The target is a winged helix-turn-helix domain-containing protein from Burkholderiaceae.

Target sequence: MHRPNDDLPTVARRLTAGKKLLDGVAAAEVAKQMGMAKTTVERYRKLLEQGGLEALRNMSVGGRHSALALADLDWLAEALRASPRDYGFDADGWSNARMRELISRQFGISYSRVYVWQLATRLGVSYRLGRNAH

Starting binder: SPEDREERFLAAFELMLEEARRRFRNSGSIDREELRRLAEYYAKKFGLDEDDIEELYEDLIDMLQ

Modelled complex:
Amino acid sequence: MHRPNDDLPTVARRLTAGKKLLDGVAAAEVAKQMGMAKTTVERYRKLLEQGGLEALRNMSVGGRHSALALADLDWLAEALRASPRDYGFDADGWSNARMRELISRQFGISYSRVYVWQLATRLGVSYRLGRNAH
Amino acid sequence: SPEDREERFLAAFELMLEEARRRFRNSGSIDREELRRLAEYYAKKFGLDEDDIEELYEDLIDMLQ
């Protein structure tokens, strides 16, 4: 599946490195092949173990942000398809701010404005945020 | 309003990221000082403040790592 972040030079290189690790290539060899620091590849391997390629993709925007588990991502996607009123907001539409507040309440995590937008895009629900060309 | 500032922030980031990608494609590299200058430029262009500059810069770094 094509995602907007996959076109970033750094994201593309990271996903390539991650795929090599999933194929069983040793981290030191991946680092050599990709021209990366070994510590960088070890960090990628840890993220892969925690949440697969999605966790590694998320690193580019939320490198300082905790990744959500797959079940939490599924919950969040379902919430964004429902009405904000079902989640205690006095509004008929979602927004970046309301999504951030929902995540804060539910998971105790403060994500940046960009990270929330990227997350909604990855979940296929960015159209719910009322922010597009109009 | 908070919604207006949020819209300006996200618009600034989209344009800033596109420019950073363009420069990387053209030169094969882009350093952190250059990325910082981009964040300052787009924040000023969109009427954003110093806290917004920091968030733009940090998110840009994260996106490009």
């Amino acid at each position: 599946m094509h995602r907007p972040n996959d076109d970033l030079p750094t994201v593309a290189r990271r996903l390539t490195a991650g795929k090599k690790l999933l194929d069983g290539v040793a981290a030191a060899e991946v680092a050599k092949q990709m021209g990366m620091a070994k510590t960088t590849v070890e960090r990628y391997r840890k993220l892969l173990e925690q949440g697969g390629l999605e966790a590694l993709r998320n690193m580019s925007v939320g490198g300082r942000h905790s990744a959500l588990a797959l079940a939490d991502l599924d919950w969040l996607a379902e919430a964004l398809r429902a009405s904000p009123r079902d989640y205690g907001f006095d509004a008929d539409g979602w927004s970046n701010a309301r999504m951030r507040e929902l995540i804060s309440r539910q998971f105790g995590i403060s994500y940046s404005r960009v990270y929330v937008w990227q997350l909604a895009t990855r979940l296929g629900v960015s159209y719910r945020l009322g922010r597009n060309a109009h | 309003s908070p919604e207006d500032r949020e819209e300006r922030f996200l618009a600034a980031f989209e344009l800033m990221l596109e420019e950073a990608r363009r420069r990387f494609r053209n030169s094969g590299s882009i350093d952190r000082e250059e990325l910082r200058r981009l964040a300052e430029y787009y924040a000023k262009k969109f009427g954003l403040d110093e806290d917004d500059i920091e968030e733009l810069y940090e998110d840009l770094i994260d996106m490009l790592q």

All structures and binding changes here are computed predictions, not measurements.

What does P2Q do at the start of the binder's first helix?

Predicted binding stays about the same. Binder Pro2 has no lasting contact with the target, and although the pose shifts, glutamine only grazes target Ala97. The starting design remains the incumbent, the best so far and the basis for the next mutant.

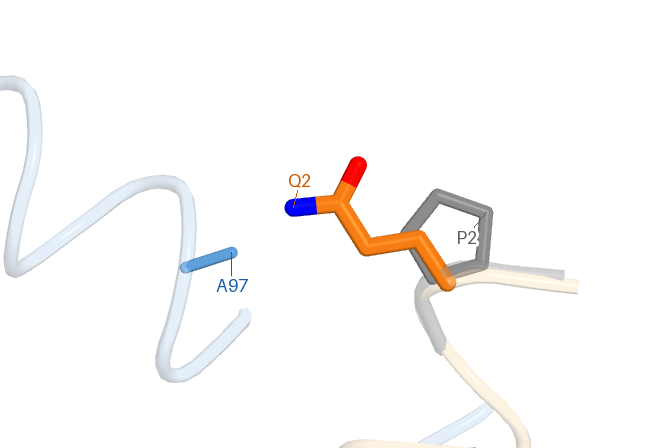
P2Q near target Ala97, with the old binder overlaid on the new pose, the old side chain gray, the new one orange and the target blue. Each close-up shows one of several predicted models, with close polar atoms joined by dashes; a bond that most other predictions lack is treated as absent in the text.

How does D62F fare in the third helix?

It ranks about level with the incumbent and is not kept. Binder Asp62 gives up a salt bridge with target Arg64, while phenylalanine rests against target His65 and Tyr115. In the shifted pose, binder Asp59 trades its own Arg64 bridge for a hydrogen bond to His65. The gains may roughly offset the losses.

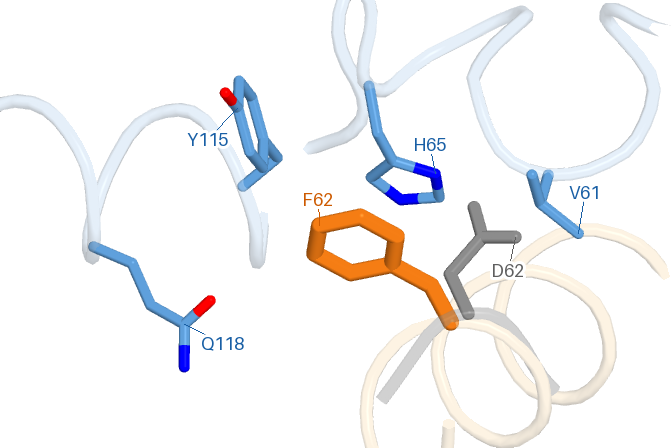
D62F with target Val61, His65, Tyr115 and Gln118, the old binder overlaid on the new pose.

What about R21L+D62E?

This mutant ranks lower. Binder Arg21, in the first helix, has no regular target partner, and glutamate at 62 keeps the charge that pairs with target Arg64 but lengthens its reach. The mutant cannot be placed reliably on the target, so contacts do not explain the loss.

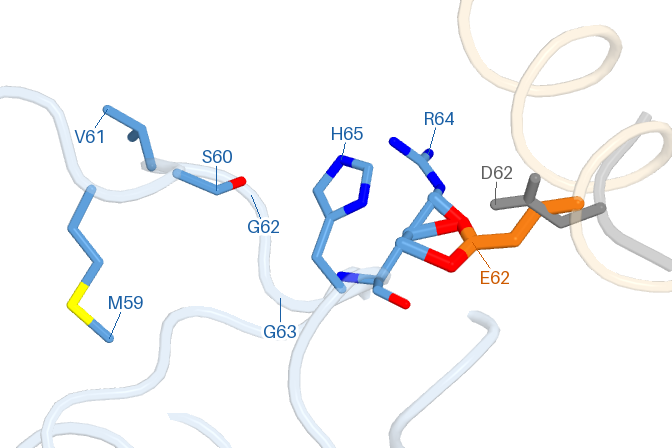
D62E beside the target stretch from Met59 to His65.

Does E55L+D62H change the prediction?

Yes, predicted binding is weaker. In the incumbent, binder Glu55 lies against target Ser112 and holds target Arg113 by both a salt bridge and a hydrogen bond to its backbone. The mutant removes this acid and the one facing target Arg64, and its pose is uncertain. Either edit could be responsible.

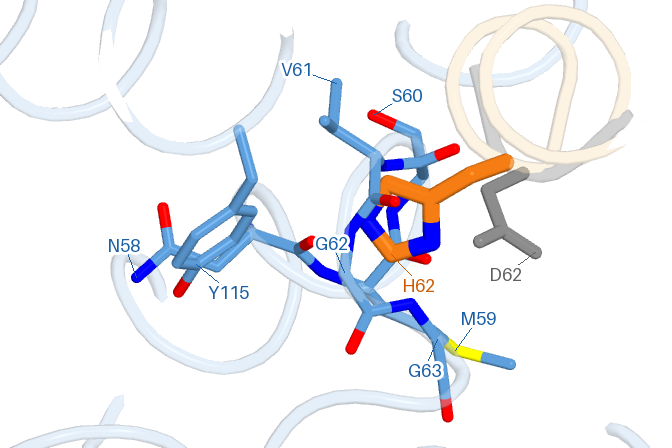
D62H overlaid on the earlier pose, with target Asn58 to Gly63 and Tyr115.

What happens with E55S alone?

It comes out behind, and no dependable pose emerges. Serine is uncharged and probably too short to reproduce glutamate's two links from the third helix to target Arg113. Being polar does not seem to be enough here.

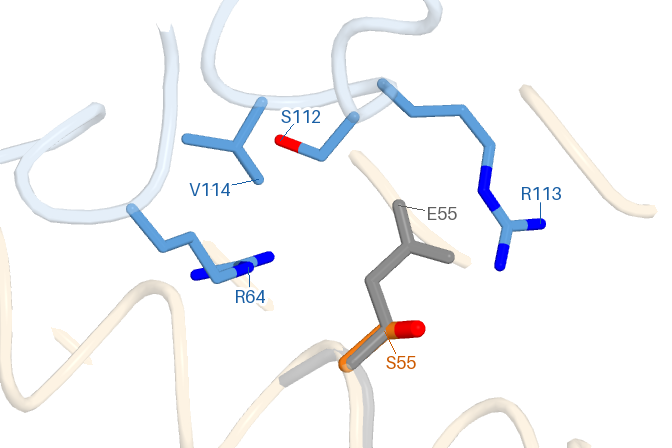
E55S overlaid on the earlier pose, with target Arg64, Ser112, Arg113 and Val114.

How does D52Q+E58Q, two third-helix acids turned into amides, compare?

The predicted effect is negative. Binder Asp52 forms a salt bridge with target Arg113, while binder Glu58 only brushes target Arg64. Losing two negative charges plausibly reduces attraction to this arginine-rich surface, but the new pose is unclear and neither edit is isolated.

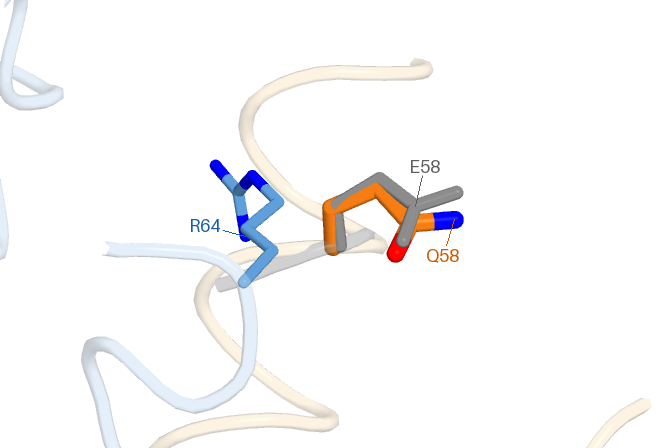
E58Q overlaid on the earlier pose, near target Arg64.

What follows from F24V in the first helix?

The ranking hardly moves, and the edit is left behind. The pose shifts, but neither phenylalanine nor the smaller valine keeps in contact with the target, which may be why the swap matters little.

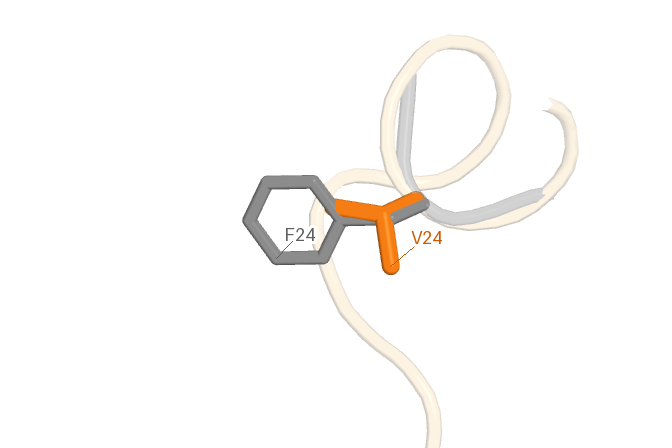
F24V with the old binder overlaid on the new pose and no target residue close enough to draw.

Where does D49S+D59F rank?

It ranks below the incumbent. Binder Asp49 sits in a loop with no settled target contact, whereas third-helix Asp59 pairs with target Arg64, hydrogen-bonds to target Ser112 and leans on target Val114. Phenylalanine can make neither polar link, a possible cause of the loss, though the pose is unreliable and D49S may contribute.

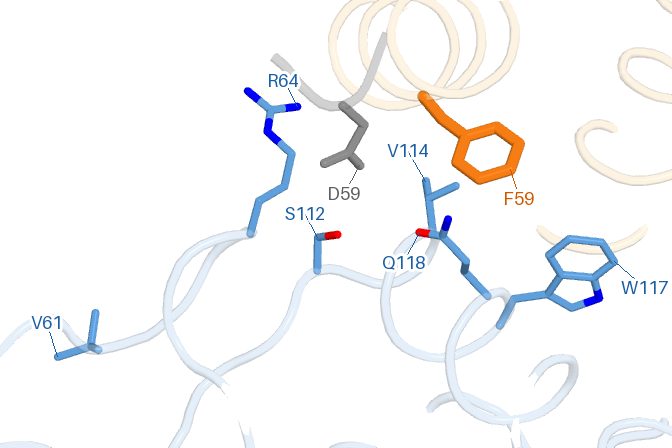
D59F among target Arg64, Ser112, Val114, Trp117 and Gln118.

What does E6D, which shortens a first-helix acid, do?

Predicted binding is far stronger, and this mutant becomes the incumbent. Binder Glu6 touches target Asn96, hydrogen-bonds to the backbone of target Ala97 and pairs with target Arg100. As the pose shifts, Asp6 gives up the first two contacts, keeps Arg100, and settles against target Arg113 with a second salt bridge. The shorter side chain appears to put one carboxylate within reach of both arginines.

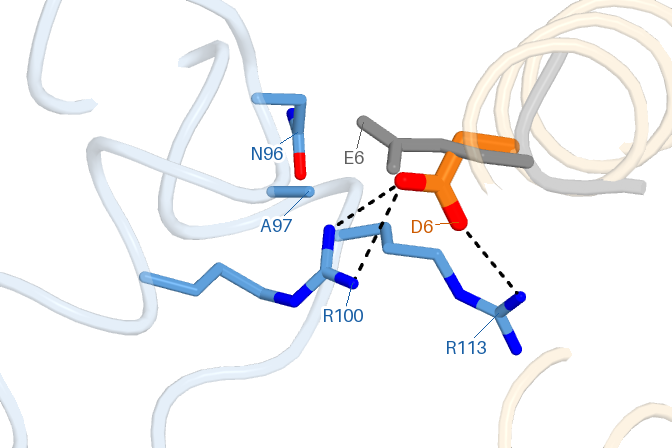
E6D with target Asn96, Ala97, Arg100 and Arg113.

With E6D carried forward, how does E55V fare?

It comes out far behind, with no trustworthy pose. Valine's nonpolar side chain can form neither the salt bridge nor the backbone hydrogen bond that binder Glu55 makes with target Arg113. As with serine, losing those links is the likely cost.

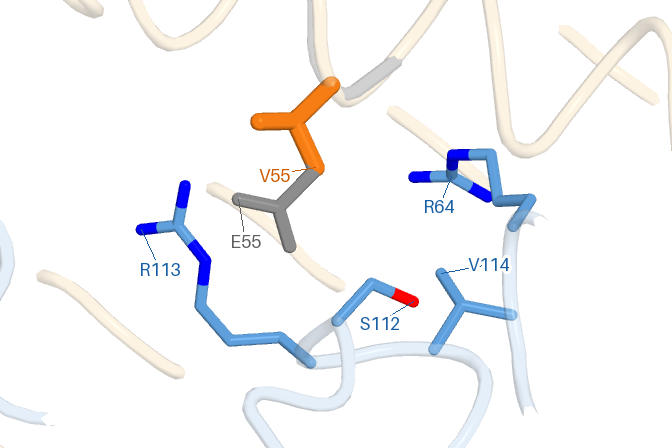
E55V overlaid on the earlier pose, with target Arg64, Ser112, Arg113 and Val114.

And E55V+D59E?

The predicted effect is strongly negative. Besides removing binder Glu55, this mutant lengthens the acid facing target Arg64 and Ser112, and its placement is uncertain. E55V alone already brings a large loss, so the result shows only that D59E does not rescue it.

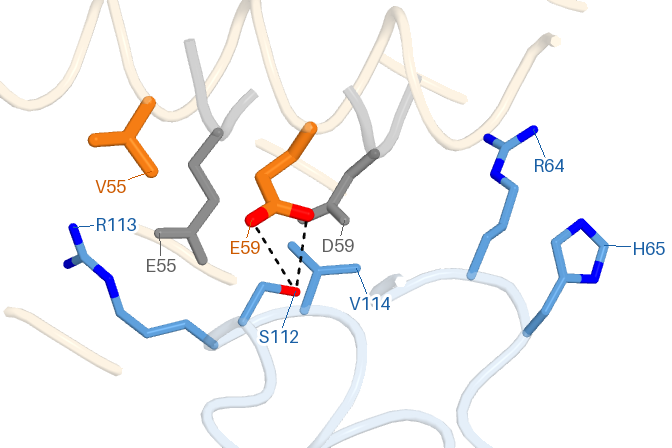
E55V+D59E with target Arg64, His65, Ser112, Arg113 and Val114.

What comes of adding a hydroxyl in the first helix with F13Y?

Predicted binding weakens. Both rings sit against target Val114, though the pose shifts. A polar hydroxyl may suit that nonpolar neighbor poorly, but the contacts show no clear cause.

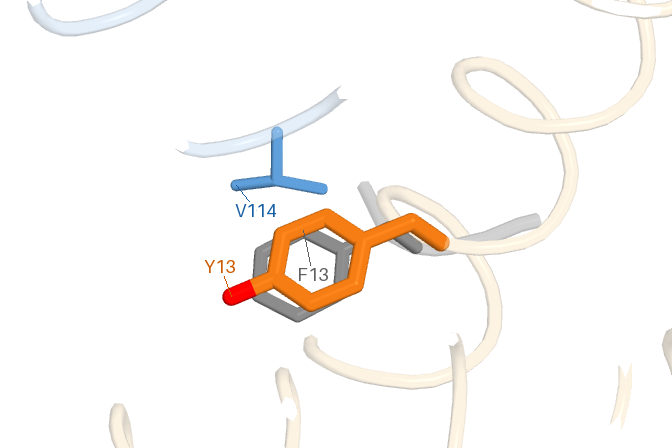
F13Y beside target Val114.

How does F9M+D52T compare with the incumbent?

It ranks far lower. Both original binder residues engage target Arg113, Phe9 by lying against it and Asp52 through a salt bridge. Flexible methionine and neutral threonine may leave that arginine less well held, but the pose is unresolved and the blame cannot be divided.

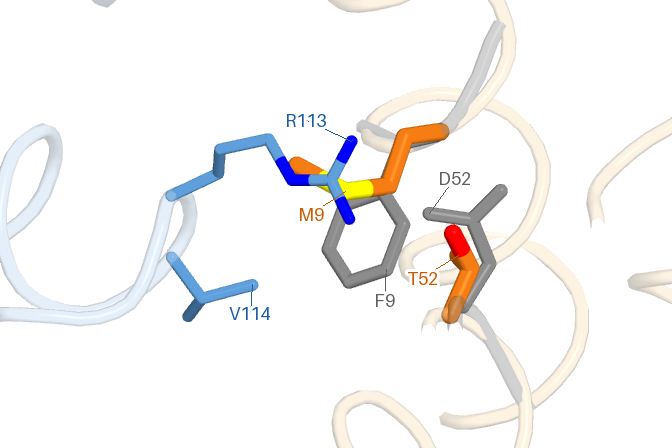
F9M+D52T overlaid on the earlier pose, with target Arg113 and Val114.

What is the effect of D6K+L10I in the first helix?

Predicted binding is much weaker, and the mutant finds no convincing pose. Lysine puts a positive charge where binder Asp6 pairs with target Arg100 and Arg113, so repulsion is plausible. Isoleucine also changes the shape that binder Leu10 presents to target Arg113 and Val114, and may share responsibility.

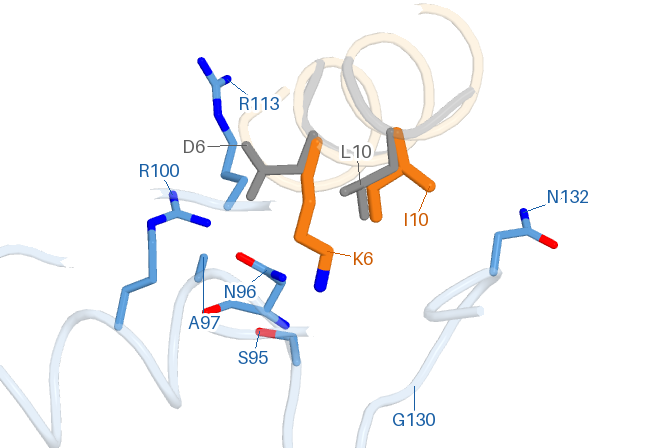
D6K+L10I overlaid on the earlier pose, with target residues including Asn96, Arg100 and Arg113.

What if D59N removes a charge while keeping the size?

The mutant comes out behind. Binder Asn59 still touches target Val114 but loses the salt bridge to target Arg64 and the hydrogen bond to target Ser112. As the pose moves, binder Glu55 loses Ser112 and the backbone of target Arg113. On the first helix, Phe9 gains Val114, Leu10 leaves it for target Asn96, and Arg5 nears the like-charged target Arg43. Aspartate seems to help seat the third helix as a whole.

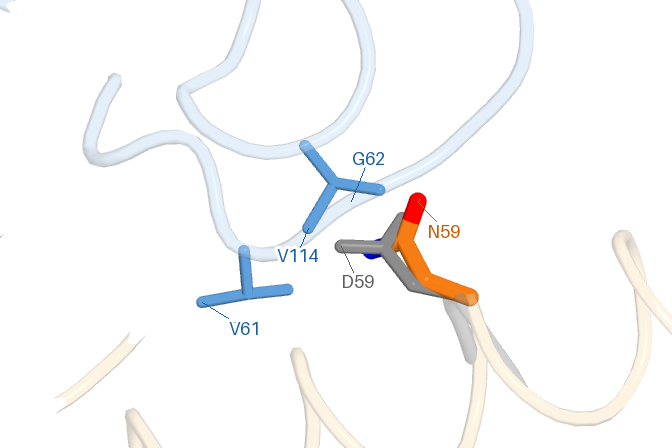
D59N with target Val61, Gly62 and Val114, the old binder overlaid on the new pose.

Where does E55D+D62L land?

It ranks far below the incumbent. Binder Asp55 keeps the salt bridge to target Arg113 but no longer reaches its backbone or target Ser112. Binder Leu62 touches target His65 in place of the bridge to target Arg64, and the altered pose brings binder Leu10 against target Trp117. Glutamate's length may matter at 55, although the second edit prevents a firm conclusion.

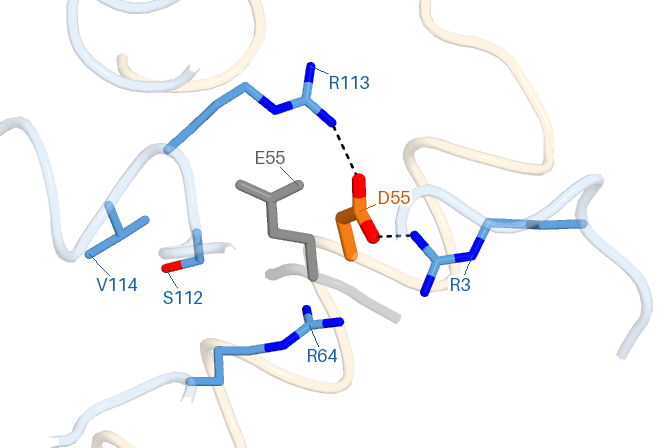
E55D with target Arg3, Arg64, Ser112, Arg113 and Val114.

How does E3Q+D52E turn out?

It falls far behind in the prediction. The incumbent's first-helix Glu3 forms a salt bridge with target Arg98, whereas glutamine merely skims target Arg131. Binder Glu52 keeps the bridge to target Arg113 and also lies against it, while binder Glu55 loses target Ser112 and the Arg113 backbone. The missing charge, crowding by the longer acid, or both could be at work.

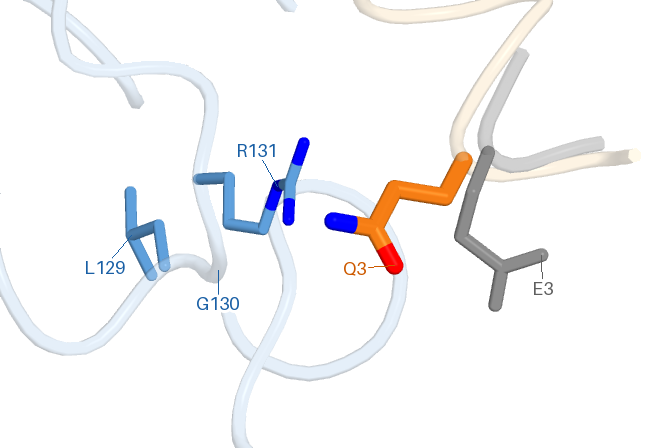
E3Q with target Leu129, Gly130 and Arg131, the old binder overlaid on the new pose.

What does P2Q+E3D do?

It comes out far ahead and becomes the incumbent. In a shifted pose, binder Asp3 keeps the salt bridge with target Arg98 and adds a hydrogen bond to target Ser95. Binder Gln2 lightly touches target Ala97, Arg100 and Arg113, where proline has no consistent contact. P2Q alone makes little difference to the starting design, which hints at E3D, but that comparison lacks E6D, so the credit stays with the pair.

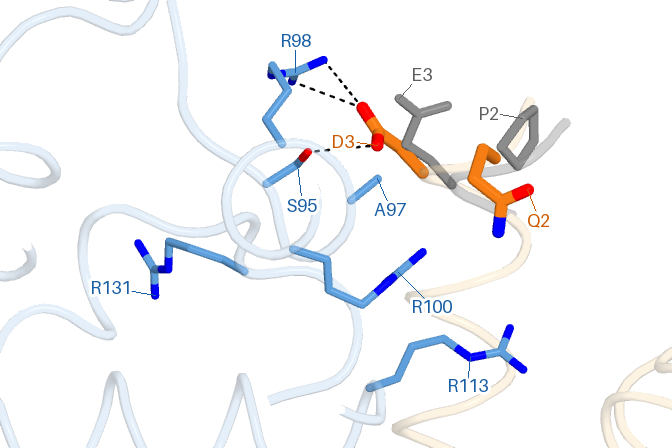
P2Q+E3D with target Ser95, Ala97, Arg98, Arg100 and Arg113.

Which design ranks highest overall?

It is P2Q+E3D+E6D, with a confidently modelled interface and far stronger predicted binding than the start.

Final binder: SQDDRDERFLAAFELMLEEARRRFRNSGSIDREELRRLAEYYAKKFGLDEDDIEELYEDLIDMLQ

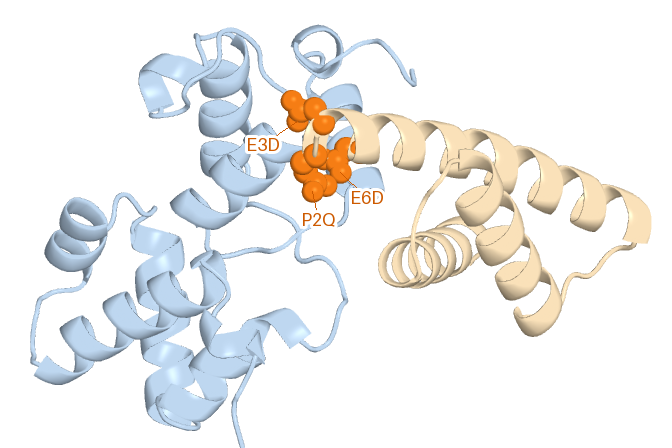
The final complex, with the target pale blue, the binder pale orange and the side chains changed by P2Q+E3D+E6D as orange spheres.

What does this target want from a binder?

The predictions favor acids of well-matched length facing the target's arginines. On the binder's first helix, that means Asp6 for target Arg100 and Arg113, and Asp3, accompanied by Gln2, for target Ser95 and Arg98. On the third helix, it means Asp52 and the longer Glu55 for target Arg113, and Asp59 for target Ser112. Binder Phe9, Leu10 and Phe13 together supply a nonpolar surface against target Arg113, Val114 and Trp117. Binder position 62 seems more permissive, since phenylalanine there ranks about level with aspartate in the starting design.

The predictions disfavor replacing binder Glu55, neutralizing Asp59 or adding a hydroxyl to Phe13. On evidence from paired edits only, they also caution against a positive charge at binder position 6, loss of the acid at 3, and changes at 9, 10 or 52.